Nanobody mutations against a bacterial transposase

How can a nanobody grip a mostly helical surface where greasy leucines and isoleucines lie among tyrosines and charged side chains? Covering the nonpolar parts is attractive, but any polar group shut away from water needs a partner. That is the problem posed by this site on a transposase from the Bacteroidota/Chlorobiota group. Nothing here was tested at the bench: all structures and effects on binding are computed predictions.

Target sequence, possibly one domain of the protein: MAKVKRTWSIDEKVAILLDIEKIGIVEGCRKHGIYSTTYYDWLKKYRSEGESGLKPNYRKKTDKDMKKLQVENDRLKRLLAEKELELGIKDELLKKKMQQWKNAKQ

Starting nanobody: QVQLQESGGGLVQAGGSLKLSCTASGLTYRIQAMGWFRQIARKKREFVASIGELSGKTNYLDSVKGRFIISRDDAKNTLYLQMNSLKPEDTAVYYCAALEDGPGRFDPENYDYWGQGTQVTVSS

Predicted starting complex, target first:
């Protein structure tokens, strides 16, 4: 049975999701002229991000945001490691200067 | 794997109150509704209450309307049944259930996942 593809507004998608909750997936998908796969896609997005997940041209911002955060986290870890190494070198230089000062006092 | 576990059952005097809890794990985005059913002795399981996962719409068995309140805490993945003004005829094993793919919320045969049950006994 062929389904006609069309553009759905957010309000229409929400109304369809709620109606399917009421009457069941088989009858609801038949009534609204959508495939069950379309219904599950909308449901997943809606449960994850609410109405914003149903916007046209929606992209899963969580995955992209997580990648961006992971890159920044790795960058910060490298910077921290560099600063800890730098502090260690400065601490050793300070210890050398303090020993030299002690030696010069005789 | 969806797992449901009821708690909060026990012995209570007629007119008293009891609150059942059902903790859930492994629920997917596909769960349509959750509900409570009860089984008296060896009779068929009887619908008590349900709540829609998206709408929050509640439905009740007529004999418990006004006395029982179903609710859900999404943060804790917990379903509740507040039972007030309990009567001896409410004595039963109460089951928590979840509906994933089914035509309706009132028929126990449509529910895909079930807890083990918790005994509620109301003494006269």
């Amino acid at each position: 049975m062929a389904k006609v593809k069309r553009t759905w507004s957010i309000d229409e998608k929400v109304a369809i999701l709620l109606d399917i909750e009421k009457i069941g997936i088989v009858e609801g998908c038949r009534k609204h002229g959508i495939y069950s796969t379309t219904y599950y896609d909308w449901l997943k997005k809606y449960r994850s991000e609410g109405e914003s997940g149903l916007k046209p041209n929606y992209r899963k911002k969580t995955d992209k945001d997580m990648k961006k955060l992971q890159v920044e986290n790795d960058r910060l870890k490298r910077l921290l490691a560099e600063k800890e190494l730098e502090l260690g070198i400065k601490d050793e230089l300070l210890k050398k200067k303090m020993q030299q000062w002690k030696n010069a006092k005789q | 794997q969806v797992q449901l576990q009821e708690s909060g059952g026990g012995l209570v005097q007629a007119g008293g109150s009891l609150k059942l809890s059902c903790t859930a794990s492994g629920l997917t985005y596909r769960i349509q509704a959750m509900g409570w059913f009860r089984q008296i002795a060896r009779k068929k399981r009887e619908f008590v209450a349900s709540i829609g996962e998206l709408s929050g719409k509640t439905n009740y068995l007529d004999s418990v309307k006004g006395r029982f309140i179903i609710s859900r805490d999404d943060a804790k993945n917990t379903l509740y049944l507040q039972m007030n003004s309990l009567k001896p005829e409410d004595t039963a094993v109460y089951y928590c259930a979840a509906l994933e793919d089914g035509p309706g919320r009132f028929d126990p045969e449509n529910y895909d996942y079930w807890g083990q049950g918790t005994q509620v006994t109301v003494s006269s």

Residues are numbered sequentially along each chain, not by an antibody scheme. Target residues are marked as such; all others belong to the nanobody. Each trial is made on the baseline, the best design so far.

Trial 1. In CDR1, Tyr29 packs against target Tyr40, Leu43, Lys44 and Arg47, and its backbone hydrogen-bonds to that arginine. Gly102 in CDR3 grazes target Gly24. What does p.Tyr29His/p.Gly102Tyr do? Result: The pair is expected to hurt, and no reliable binding pose emerges. Either the smaller, more polar ring at 29 or the bulk at 102 could be responsible.

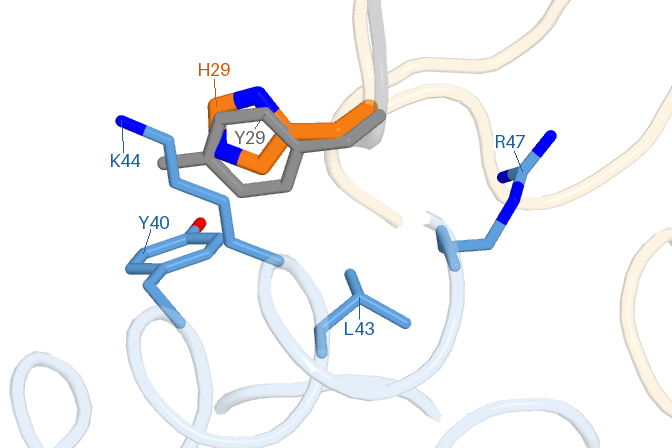
p.Tyr29His, overlaid on the baseline pose, with the old side chain gray, the new one orange, and target Tyr40, Leu43, Lys44 and Arg47 blue. The close-ups each come from a single predicted structure, whose polar contacts are dashed; some don't hold up in repeat predictions, and the text doesn't count them.

Trial 2. How does p.Tyr29Trp fare on the same patch, from target Tyr40 to Arg47? Result: Essentially no change is expected, so the baseline stays. Tryptophan keeps tyrosine's contacts, suggesting that either large ring serves. Elsewhere, Arg105 gains a salt bridge to target Glu21, while Arg30 loses its hydrogen bond to target Tyr40.

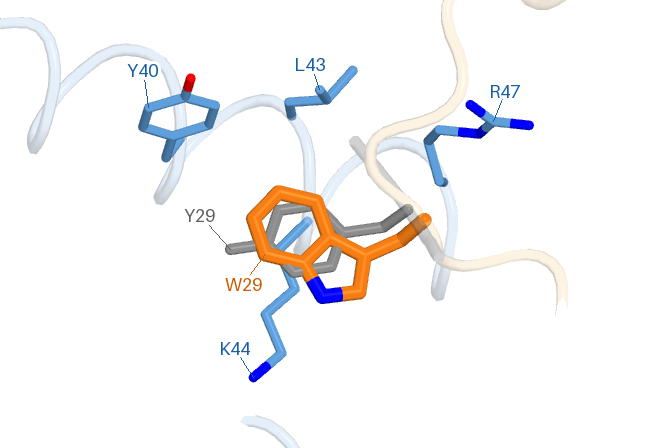
p.Tyr29Trp beside target Tyr40, Leu43, Lys44 and Arg47.

Trial 3. Besides Tyr29 on its patch, CDR1 supplies Gln32, which hydrogen-bonds to target Tyr39. What follows from p.Tyr29Ser/p.Gln32Ser? Result: This is expected to hurt, leaving the docking uncertain. Losing the ring's broad surface is a plausible cause, though the two mutations are not separated.

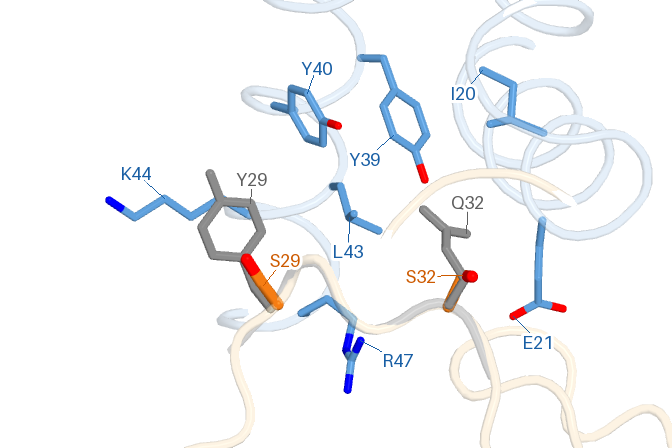
p.Tyr29Ser/p.Gln32Ser, overlaid on the baseline pose, near target Glu21, Tyr39, Tyr40 and Arg47.

Trial 4. Arg30 in CDR1 both packs on target Tyr40 and hydrogen-bonds to it. What is the effect of p.Arg30Leu? Result: Leucine is expected to hurt, and the complex has no dependable arrangement. Its side chain cannot hydrogen-bond, which may matter in this baseline.

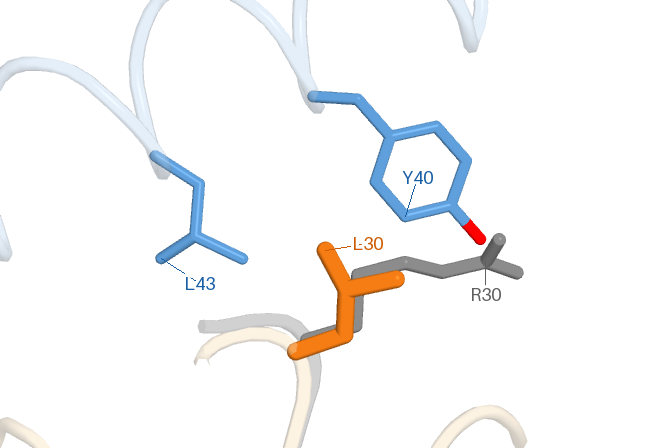
p.Arg30Leu, overlaid on the baseline pose, by target Tyr40 and Leu43.

Trial 5. Thr28 brushes target Arg47, next to where Tyr29 packs. How does p.Thr28Pro/p.Tyr29Asp turn out? Result: Together they are expected to hurt, with no trustworthy pose. Despite the positive charges nearby, aspartate probably replaces a ring poorly; proline may also distort the loop.

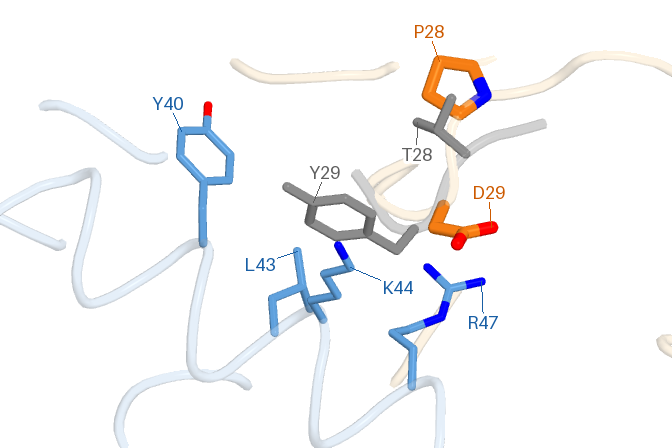
p.Thr28Pro/p.Tyr29Asp, overlaid on the baseline pose, facing target Tyr40, Leu43, Lys44 and Arg47.

Trial 6. Tyr29 lies against target Tyr40, Leu43, Lys44 and Arg47. What happens with p.Tyr29Ile? Result: The swap is expected to hurt, and the nanobody finds no clear placement. Since tyrosine and tryptophan both fit, the patch seems to need a broad aromatic face as well as hydrophobicity.

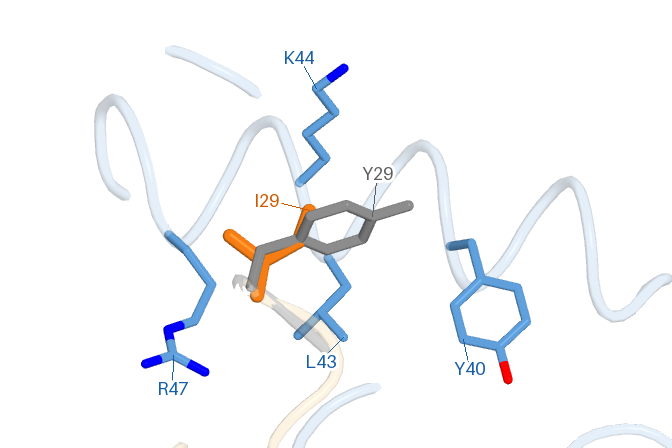
p.Tyr29Ile, overlaid on the baseline pose, against target Tyr40, Leu43, Lys44 and Arg47.

Trial 7. Leu54 in CDR2 nestles among target Leu17, Leu43, Tyr46 and Arg47, its backbone bonded to target Glu21. Asp101 in CDR3 rests on target Ile25. What does p.Leu54Gln/p.Asp101Leu bring? Result: It is expected to hurt, and no pose is convincing. An amide may suit the greasy hollow poorly, but removing the carboxylate at 101 could also be to blame.

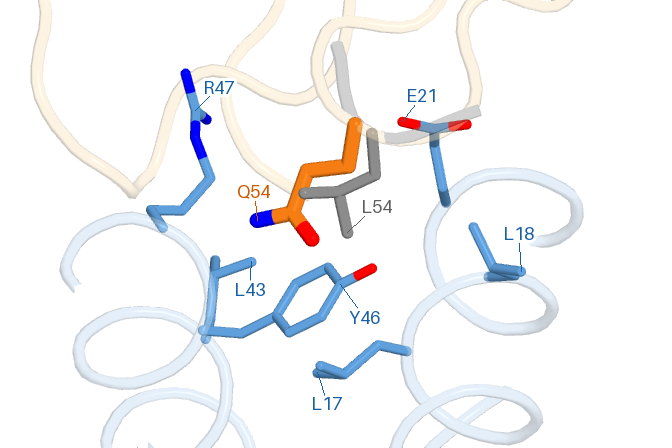
p.Leu54Gln, overlaid on the baseline pose, among target Leu17, Leu18, Leu43 and Tyr46.

Trial 8. Arg30 bonds to target Tyr40, Leu54 fills the hollow by target Leu17, and Gly102 skims target Gly24. How does p.Arg30Ile/p.Leu54Ser/p.Gly102Tyr compare? Result: The trio is expected to hurt, with the binding mode unresolved. Serine would likely leave the hollow underfilled, although no single culprit can be identified.

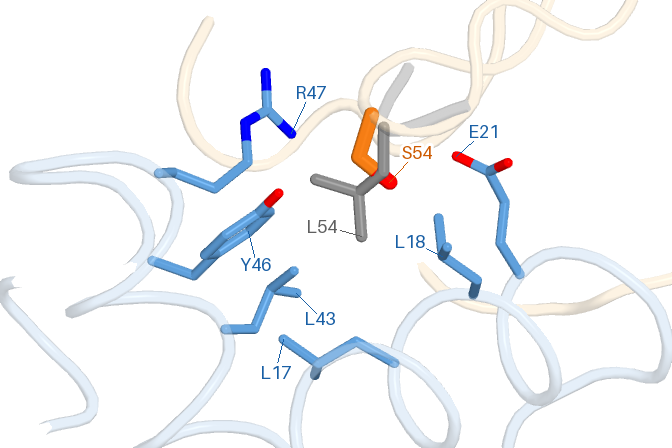
p.Leu54Ser, overlaid on the baseline pose, among target Leu17, Leu18, Leu43 and Tyr46.

Trial 9. Gly52 in CDR2 and Gly102 make only glancing contact with target Glu21 and Gly24, respectively. What comes of p.Gly52Gln/p.Gly102Arg? Result: The pair is expected to make little difference and is not kept. Gln52 and Leu54 now pack on target Glu21, while Arg102 finds no steady partner. Both sites apparently have room for a flexible side chain.

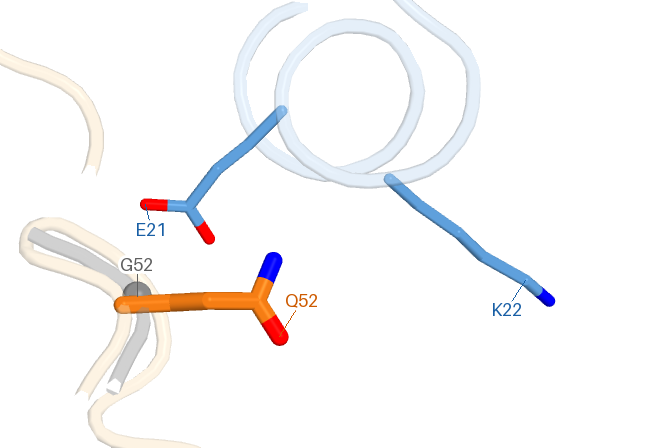
p.Gly52Gln next to target Glu21 and Lys22.

Trial 10. Gln32 hydrogen-bonds to target Tyr39, and Gly52 just reaches target Glu21. What does p.Gln32Ser/p.Gly52Pro do? Result: This pair is expected to help and enters the baseline. Ser32 gives up the hydrogen bond and only grazes target Glu21, against which Pro52 and Leu54 pack. Glu53 gains packing on target Arg47, and Pro103 on target Gly24. Proline may stiffen CDR2 in a useful shape, or serine may allow a closer fit.

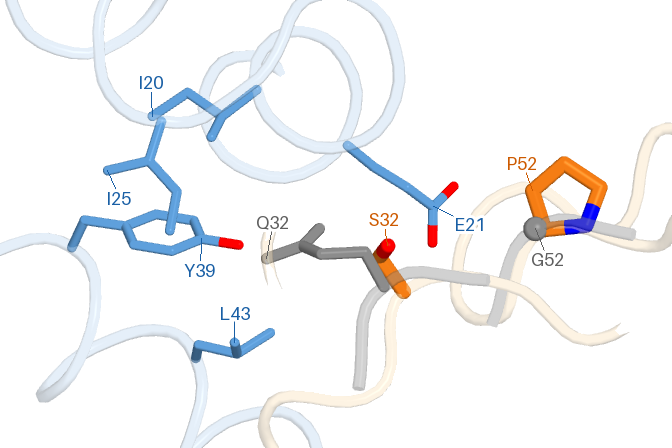
p.Gln32Ser/p.Gly52Pro near target Glu21, Ile25 and Tyr39.

Trial 11. Tyr29 still covers its patch, and Leu54 now touches target Leu17, Glu21, Leu43 and Tyr46. What about p.Tyr29Trp/p.Leu54Ile? Result: The combination is expected to help, and both mutations are carried forward. Trp29 packs on target Tyr40, Lys44 and Arg47. Ile54 packs on target Leu17, Leu18 and Tyr46, keeping the backbone bond to target Glu21. Thr28 gains a backbone bond to target Arg47, while Pro103 leaves target Ile23 and Gly24. Isoleucine's branching may suit the hollow, but tryptophan was neutral only on an older baseline, so the credit is uncertain.

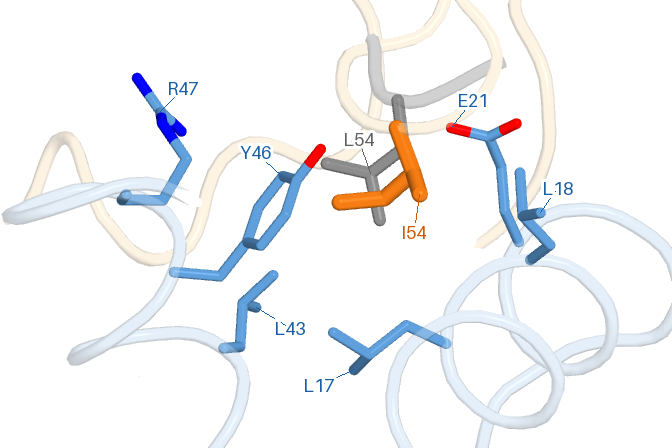
p.Leu54Ile among target Leu17, Leu18, Glu21 and Tyr46.

Trial 12. Asp101 packs on target Ile25 and hydrogen-bonds to its backbone, while Gly102 lightly touches target Glu21. How does p.Asp101Asn/p.Gly102Ile fare? Result: It is expected to hurt badly, and no reliable pose remains. A neutral amide may accept that bond less well, or isoleucine may strain the loop.

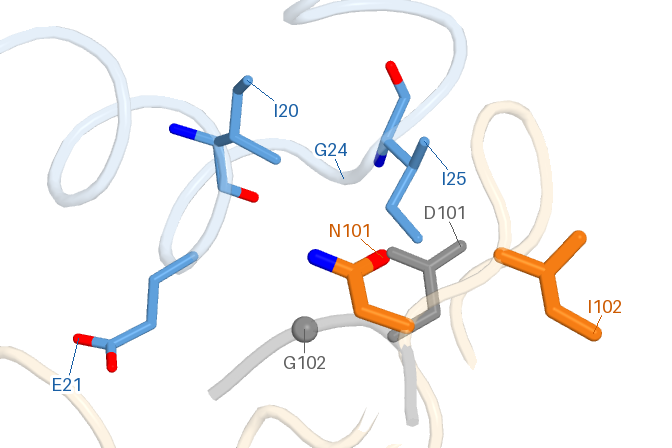
p.Asp101Asn/p.Gly102Ile, overlaid on the baseline pose, by target Glu21, Gly24 and Ile25.

Trial 13. Ser32 makes only faint contact with target Glu21. What is the effect of p.Ser32Thr? Result: One added methyl group is expected to hurt greatly, leaving the pose in doubt. The contacts do not explain this. Larger glutamine fitted earlier, so branching near the backbone may be the trouble.

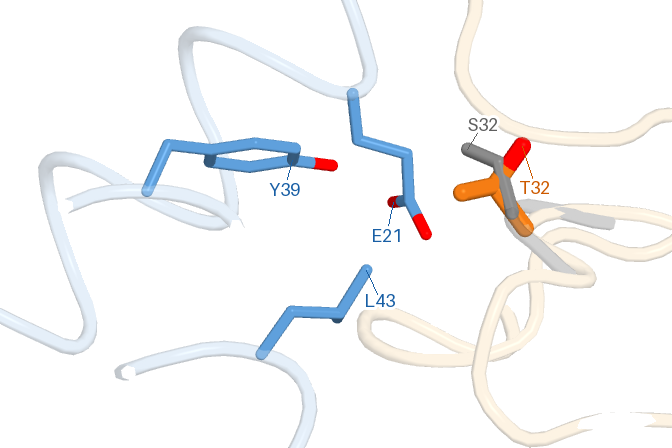
p.Ser32Thr near target Glu21, Tyr39 and Leu43.

Trial 14. Asp101 hydrogen-bonds to the backbone of target Ile25. What happens with p.Asp101Glu? Result: Glutamate is expected to hurt severely, with no dependable docking. The charge is unchanged, so the extra carbon probably puts the carboxylate out of position.

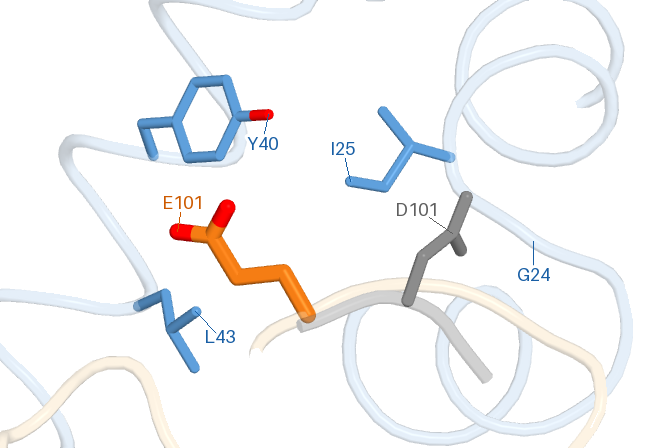
p.Asp101Glu beside target Gly24, Ile25, Tyr40 and Leu43.

Trial 15. Ser55 in CDR2 hydrogen-bonds to target Glu21 through both backbone and side chain. What follows from p.Ser55Ala? Result: Removing the hydroxyl is expected to hurt a great deal, and no clear pose is found. The target's carboxylate likely needs this donor once the loop screens it from water.

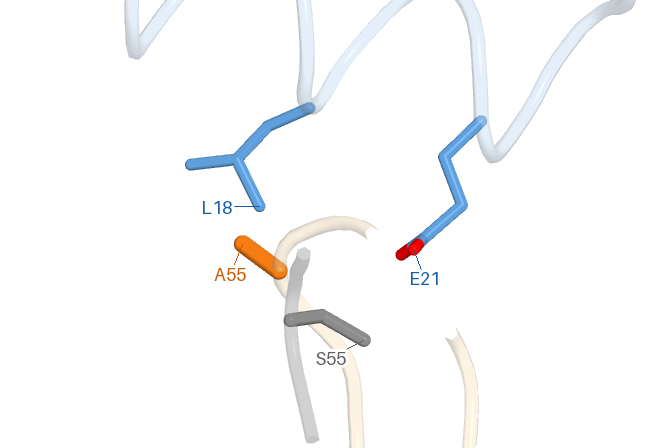
p.Ser55Ala, overlaid on the baseline pose, by target Leu18 and Glu21.

Trial 16. Glu53 in CDR2 packs on target Arg47 and forms a salt bridge with it, while its backbone bonds to target Glu21. How does p.Glu53Met turn out? Result: Methionine is expected to help and joins the baseline. The salt bridge disappears, but the packing and backbone bond remain. A neutral chain may cost less to pull out of water, and may avoid repelling target Glu21.

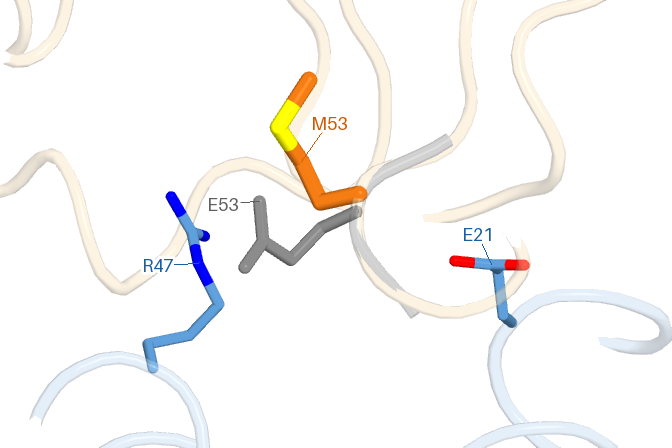
p.Glu53Met with target Glu21 and Arg47.

Trial 17. Pro52 packs on target Glu21, Ser55 bonds to it, and Asp101 bonds to target Ile25. What does p.Pro52Gly/p.Ser55Glu/p.Asp101Phe do? Result: These are expected to hurt heavily, with no credible placement. Each is suspect: glycine loosens the loop, glutamate faces a like charge, and phenylalanine's side chain cannot make the hydrogen bond.

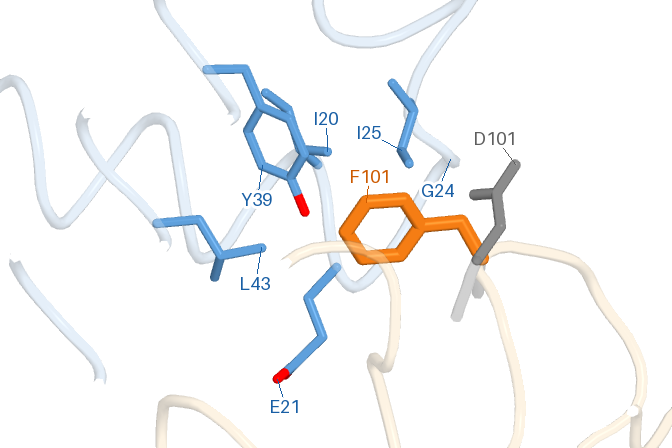
p.Asp101Phe, overlaid on the baseline pose, near target Glu21, Gly24, Ile25 and Tyr39.

Trial 18. Arg30 now only brushes target Tyr40, Leu43 and Arg47. How does p.Arg30Leu fare on this baseline? Result: It is expected to be about neutral, so arginine stays. Leu30 packs on target Tyr40, and Pro103 picks up target Lys22. Unlike in trial 4, arginine has no hydrogen bond to the target to lose, which may explain the difference.

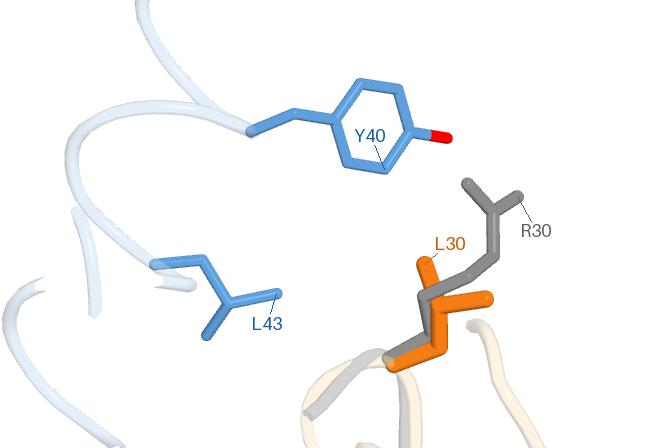
p.Arg30Leu by target Tyr40 and Leu43.

Trial 19. The backbones of Thr28 and Ile31 in CDR1 hydrogen-bond to target Arg47, while Leu99 in CDR3 has no steady target contact. What comes of p.Thr28Leu/p.Ile31Leu/p.Leu99Ala? Result: The set is expected to help and is kept. Leu31 retains its bond, Leu28 merely grazes the arginine, and Ala99 stays clear of the target. Asp101 gains packing on target Gly24, and Pro103 on target Lys22. The loops may settle differently, but no one mutation can be credited.

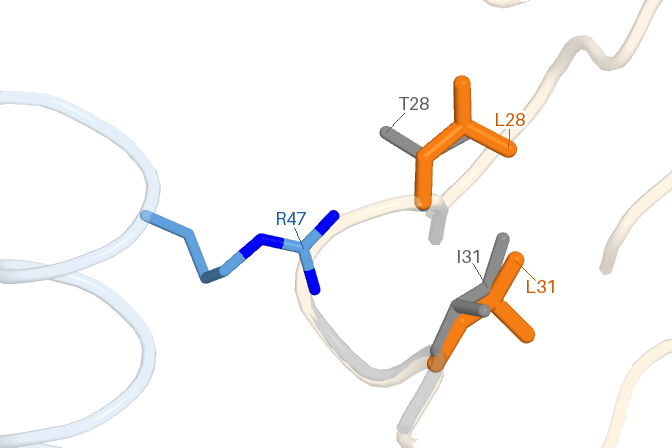
p.Thr28Leu/p.Ile31Leu around target Arg47.

The design from trial 19 is the best overall, with a confidently modelled interface and a large predicted improvement over the start.

Final nanobody: QVQLQESGGGLVQAGGSLKLSCTASGLLWRLSAMGWFRQIARKKREFVASIPMISGKTNYLDSVKGRFIISRDDAKNTLYLQMNSLKPEDTAVYYCAAAEDGPGRFDPENYDYWGQGTQVTVSS

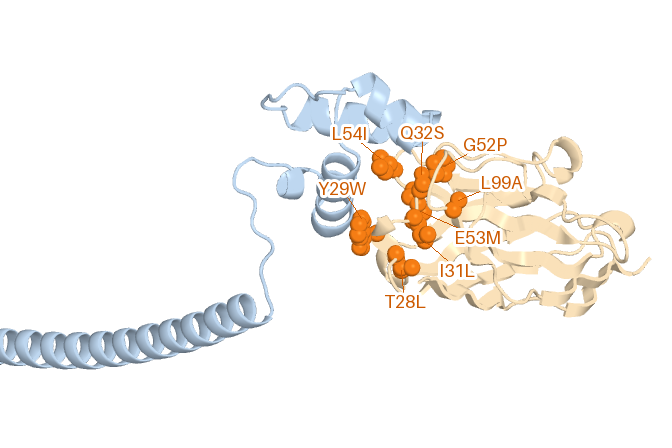
The final complex, with the target pale blue, the nanobody pale orange, and side chains that differ from the start as orange spheres.

What does this target want? The predictions favor a large aromatic at 29, spanning target Tyr40, Leu43, Lys44 and Arg47, with the backbones of 29 and 31 bonded to that arginine. At 54 they favor a branched hydrophobic residue against target Leu17, Leu18 and Tyr46. Target Glu21 is best met by the backbones of 53 to 55 and the hydroxyl of Ser55. Methionine is preferred to glutamate at 53, and Pro52 with Ser32 is favored as a pair. In CDR3, Asp101 appears to have the right reach for the backbone of target Ile25, while Pro103 rests on target Lys22.

The predictions argue against small or nonaromatic residues at 29, threonine at 32, loss of the hydroxyl at 55, and replacing Asp101, even with glutamate. Polar residues at 54 also look unpromising, though they were tried only alongside other mutations.